# Reading a minibinder interface, one swap at a time

The target is a cupin type-2 domain-containing protein from Sordariomycetes.

Target sequence: MSQTTSVPEILSSFTEKWSPRLIASVNDHHVKVAKIDGSFIWHAHPDSEELFYLLSGKLTMEIQGEEPVVMKEGDMYVVPKGVTHKPVAENAVIMMVEREGTVNTGDQTDSERTKQVKDVRGDL

Starting minibinder: SADEARMRELRELMAVLWKAIAPLQRRIRELEAMGRRSRGEEAELARLLAERKALSDEFIRYDNELEELEAAQ

In silico complex, binder last:
């Protein structure tokens, strides 16, 4: 509470793509930042929503059975529970808000794309 | 090759599933956007959510197989 979290400083501390950093908690929700480029896998979160906020670059959220959601910098999009989606990015930086314990590959927990989030709360 | 034929088949199956899911998504979004839903509308929503999940699970299974075949190329 007595310290702010510098998102720019955290972003400057890593270069890995698809490797989210946990930067804050609000109740039972986590705030994460990530650098993303290229296509991820199709996945869904059956019991939770996912908020994406585009800090820079381009992000297209492919939504199963629907027109894609094309995001511009500053756009926010909430993926509903159980909606299968695939993020497709062009050198994007995102902030995410999702329930604690949410896994990046969702219901695909045995995927090689599954990443343990790096907890950097309090590091910078 | 057999792998190429299977990959083509998987893409076709996924396209069929996509087309089946599209109207479910549209109706689910309509129902979710209502301020209040009747008992009948709640039952419809539950049924559609289950149907979407079943089709989406199948789509993902095909996509997983497709990705494995593509990585082996």
């Amino acid at each position: 509470m007595s310290q702010t979290t510098s998102v720019p400083e955290i972003l400057s501390s890593f270069t890995e793509k698809w490797s989210p950093r946990l930067i804050a908690s609000v109740n039972d929700h986590h705030v994460k930042v990530a650098k993303i480029d290229g296509s991820f896998i199709w996945h869904a979160h059956p019991d939770s929503e996912e908020l994406f906020y585009l800090l820079s670059g381009k992000l297209t959220m492919e939504i199963q059975g629907e027109e894609p959601v094309v995001m511009k910098e500053g756009d926010m999009y909430v993926v509903p529970k159980g909606v299968t989606h695939k993020p497709v990015a062009e050198n994007a930086v995102i902030m995410m808000v999702e329930r604690e314990g949410t896994v990046n590959t969702g219901d695909q927990t045995d995927s090689e794309r599954t990443k343990q989030v790096k907890d950097v709360r309090g590091d910078l | 090759s057999a792998d190429e034929a299977r990959m083509r088949e998987l893409r076709e199956l996924m396209a069929v599933l996509w087309k089946a899911i599209a109207p479910l998504q549209r109706r689910i979004r309509e129902l979710e956007a209502m301020g209040r839903r009747s008992r009948g509308e709640e039952a419809e929503l539950a049924r559609l959510l289950a149907e979407r999940k079943a089709l989406s699970d199948e789509f993902i299974r095909y996509d997983n197989e497709l990705e494995e075949l593509e990585a082996a190329q």

Every structure and every change in binding described here is a computed prediction rather than a measurement.

## 1. W18->R

Does the binder attach better after W18->R? No, it is predicted to attach less well than the starting design, our first reference. On the binder's first helix, W18 rests against target residues W42, I63, Q64 and G65. Arginine only grazes W42 and G65, and binder R52 loses its hydrogen bond to the target's K81 backbone. A flexible, charged chain seems a poor substitute for the broad ring.

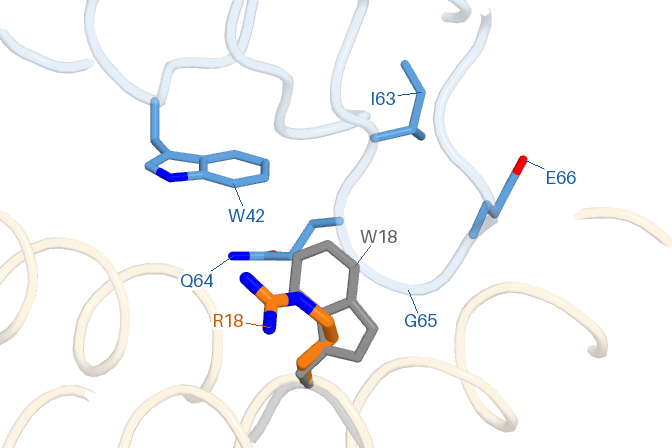
W18->R beside target W42, I63, Q64, G65 and E66, with the old side chain gray, the new one orange and target residues blue. Here and below, any dashes link polar atoms that lie close in one sampled model; the text follows the consensus of the predictions, so the two can differ.

## 2. S56->D

What does S56->D do to binding? It sharply reduces predicted binding. S56, on the binder's second helix, hydrogen-bonds to target Q64, whereas the mutant cannot be placed reliably on the target. Aspartate adds bulk and charge and cannot donate a hydrogen bond as serine does, any of which might be responsible.

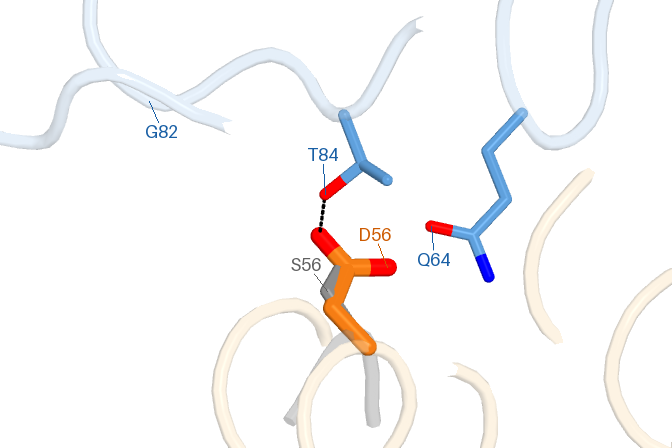
S56->D with target Q64, G82 and T84.

## 3. I21->H

Is binding worse or better with I21->H? Worse, the prediction says. I21, on the binder's first helix, lies against target Q64. Histidine keeps that contact and hydrogen-bonds to the Q64 backbone, but binder Q25 loses its own bond to that backbone. The swap appears to trade one bond for another while giving up a hydrophobic side chain.

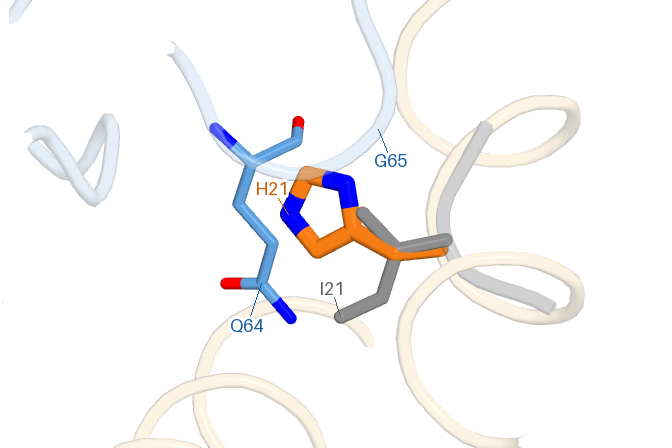
I21->H with target Q64 and G65.

## 4. E67->R

Does E67->R improve on the reference? Yes, predicted binding improves. Glutamate at this second-helix position only brushes target I41. Arginine settles against I41 and forms a salt bridge with target E112, so both its reach and its positive charge plausibly help. This mutant becomes the reference, and R67 is carried forward.

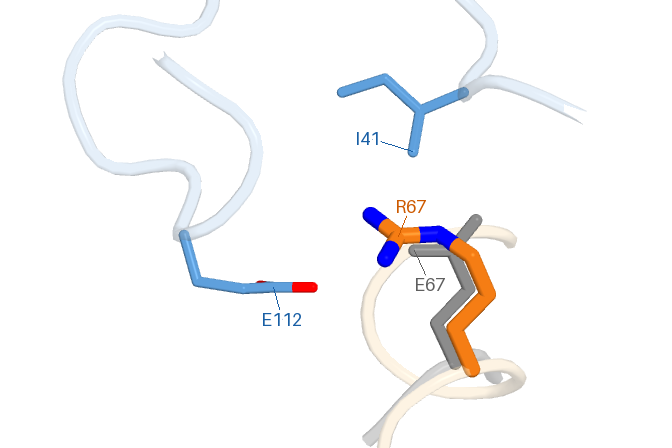
E67->R with target I41 and E112.

## 5. R29->M

Is R29->M bad news for binding? Yes, modelled binding suffers. From the binder's first helix, R29 lies along target E66 and forms a salt bridge with it. Methionine is long but neutral and hardly meets E66, which suggests that the charge pairing matters.

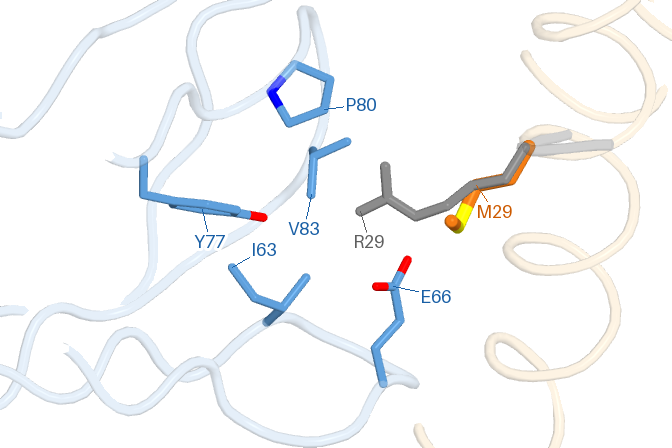
R29->M with target I63, E66, Y77, P80 and V83.

## 6. I60->R

Would you expect I60->R to destabilise the complex? Yes, the complex is predicted to be less stable. On the binder's second helix, I60 sits against target T84 and Q108. Arginine keeps both neighbours and adds contact with target W42, a hydrogen bond to T84 and a salt bridge with D107. These gains do not explain the decline, though partly burying a flexible, charged chain may cost more than they repay.

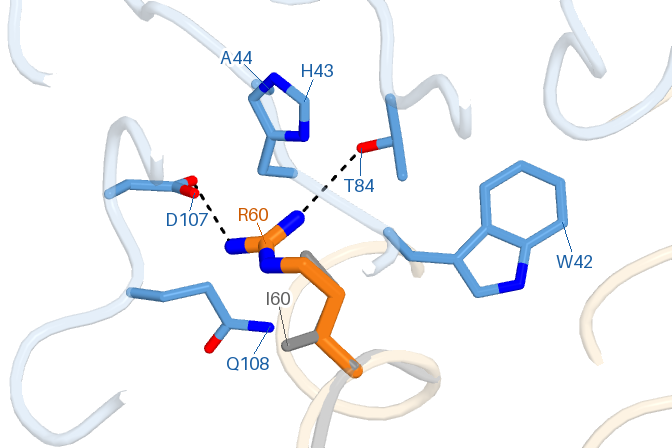
I60->R with target W42, T84, D107 and Q108.

## 7. R52->W

Does the binder hold on better after R52->W? No, its predicted hold is far weaker. R52, on the binder's second helix, hydrogen-bonds to the backbone of target K81. With tryptophan, no trustworthy bound arrangement emerges. The rigid ring may be unable to reach the backbone as arginine does.

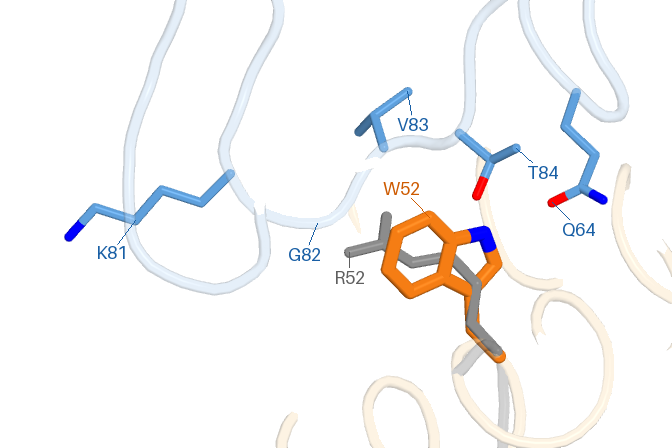
R52->W laid onto the reference's pose, with target Q64, K81, G82, V83 and T84.

## 8. F59->N

What is the consequence of F59->N? Computed binding is reduced. The ring of F59, on the binder's second helix, leans on target W42 and Q64, while asparagine merely skims Q64. Contacts shift elsewhere too: binder I60 gains target W42, but binder Q25 and N64 lose hydrogen bonds to target E66 and Q108, respectively. The missing aromatic surface is a likely cause.

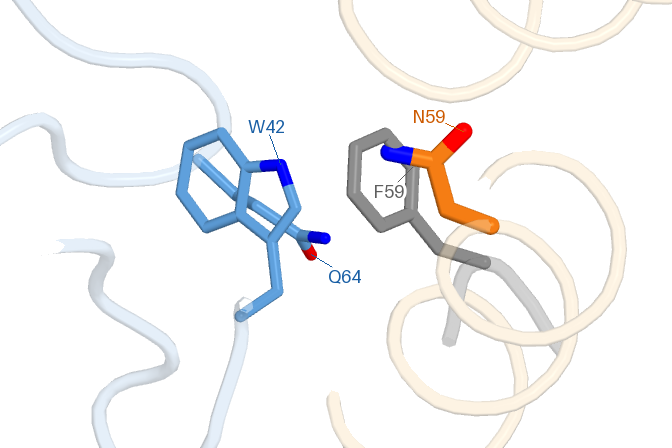
F59->N with target W42 and Q64.

## 9. D63->L

Is binding better or worse with D63->L? It is predicted to be far worse. D63, on the binder's second helix, touches target W42. Leucine might seem a natural partner for that ring, yet the mutant has no dependable placement on the target. The original contact alone does not explain so large a drop.

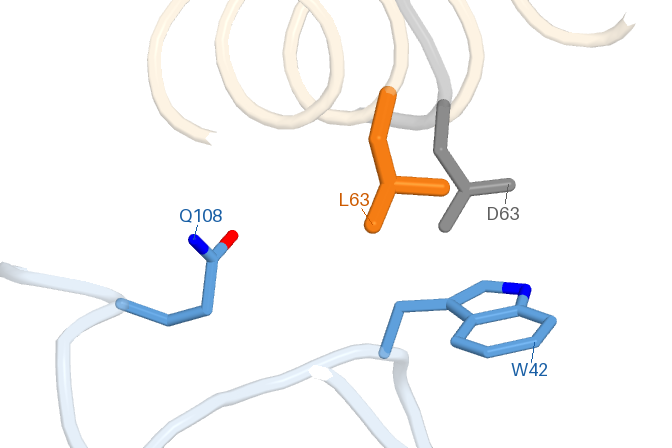
D63->L with target W42 and Q108.

## 10. F59->G

Compared with the reference, does F59->G improve binding? No, predicted binding declines. Glycine gives up the ring's contacts with target W42 and Q64 and makes no lasting ones itself. Among other shifts, binder R52 moves its hydrogen bond from the target's K81 backbone to that of G82. Glycine may also loosen the helix, but the lost ring would account for both this result and the asparagine one.

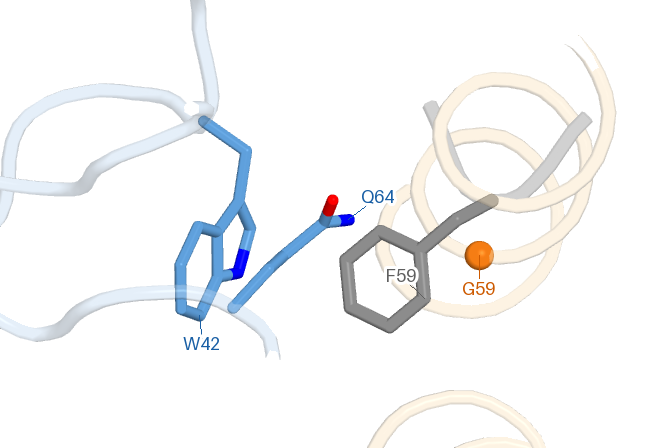
F59->G with target W42 and Q64.

## 11. R52->Y

Does R52->Y spell trouble? Yes, predicted binding suffers badly. Tyrosine hydrogen-bonds to the target backbone at T84 instead of K81, while binder Q25 and N64 lose their bonds to target E66 and Q108. Apparently a nearby backbone bond is not enough to replace what arginine provides.

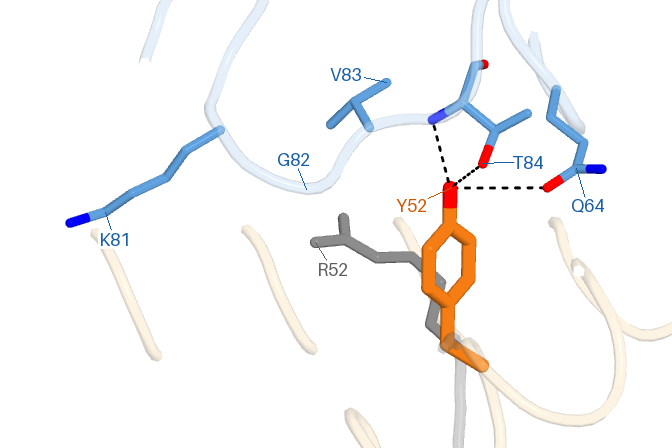
R52->Y with target Q64, K81, G82, V83 and T84.

## 12. A22->G

Should A22->G destabilise the complex? No, the modelled complex is more stable. A22, on the binder's first helix, presses against target G65, which glycine scarcely touches. Binder I21 now reaches G65, I60 meets target W42, and R52 bonds to the target's G82 backbone. Meanwhile, binder Q25 and N64 lose their hydrogen bonds to target E66 and Q108, and binder R67 comes away from target I41.

Removing the methyl group may let the helices settle more comfortably. However, the same shifts accompany F59->N, so they cannot explain the gain alone. This mutant, carrying G22 and R67, becomes the reference.

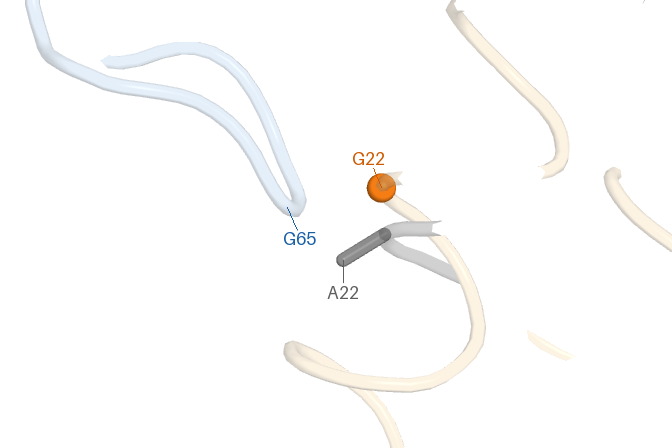
A22->G with target G65.

## 13. R52->V

Does the binder attach more firmly after R52->V? No, it is predicted to attach far less well. Short, nonpolar valine loses arginine's bond to the target's G82 backbone and finds no steady partner. Binder I21 and Q25 also slip off target G65 and E66. A new salt bridge between binder K53 and target D107 evidently does not compensate.

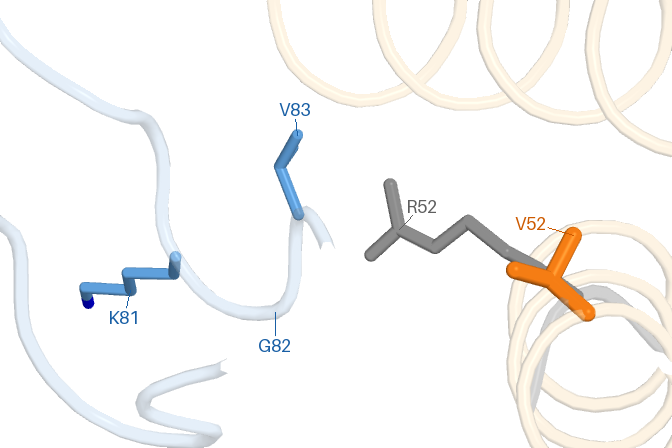
R52->V with target K81, G82 and V83.

## 14. D63->F

How does D63->F affect binding? Predicted binding is reduced. In the current reference, binder D63 only grazes target W42, whereas phenylalanine lies against target W42 and K86. The added contact does not account for the loss. Together with the leucine result, it hints that this position prefers a small polar or acidic residue.

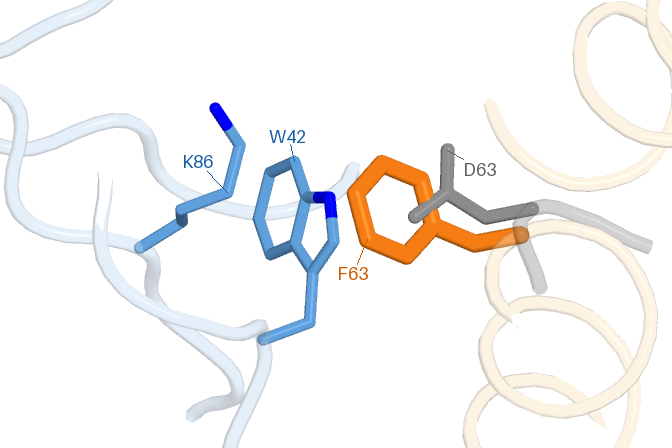
D63->F with target W42 and K86.

## 15. I60->T

Is binding worse or better with I60->T? Neither, as the prediction is about the same. Binder I60 contacts target W42 and Q108. Threonine keeps W42 and hydrogen-bonds to target Q64, while binder S56 loses a bond to target T84. The gains and losses seem to cancel, and the reference keeps isoleucine.

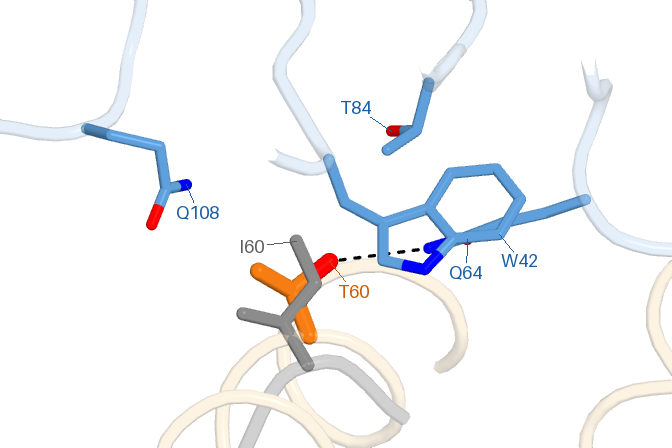
I60->T with target W42, Q64, T84 and Q108.

## 16. I21->L

Does I21->L bind better than the reference? No, predicted binding is on a par. Binder I21 touches target Q64 and G65, and leucine retains only Q64. A similarly sized hydrophobic side chain appears sufficient, and the reference stays as it is.

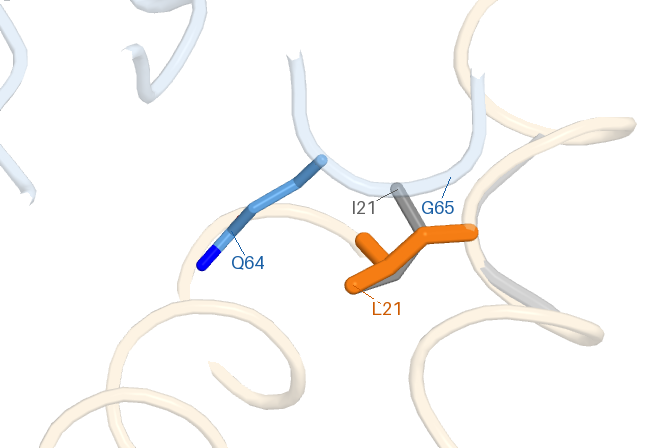
I21->L with target Q64 and G65.

## What this target wants from a binder

The best design of the series combines A22->G and E67->R. It is predicted to bind far better than the start, with a confidently modelled interface.

Its sequence: SADEARMRELRELMAVLWKAIGPLQRRIRELEAMGRRSRGEEAELARLLAERKALSDEFIRYDNELRELEAAQ

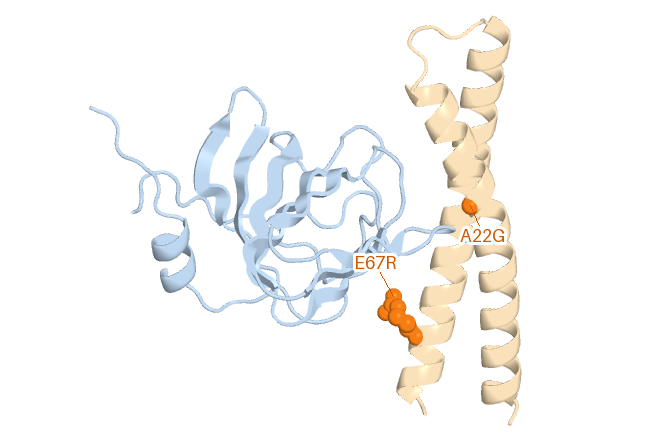
The final complex, with the target pale blue, the binder pale orange and the A22->G and E67->R sites as orange spheres.

The predictions favor aromatic rings at binder positions 18 and 59, covering the target's loop residues W42 and Q64. Around them, they favor serine at 56 bonding to target Q64, arginine at 29 pairing with target E66, and especially arginine at 52 reaching the target backbone at K81 or G82.

Glycine is preferred to alanine at binder position 22, and arginine to glutamate at 67, although R67 is not among the final model's main contacts. Position 21 accepts isoleucine or leucine, and 60 accepts isoleucine or threonine.

The largest predicted penalties come from aromatics or valine at 52, aspartate at 56 and leucine at 63. Histidine at 21, arginine at 60 and phenylalanine at 63 are also best avoided: each adds contacts of its own, yet lowers predicted binding.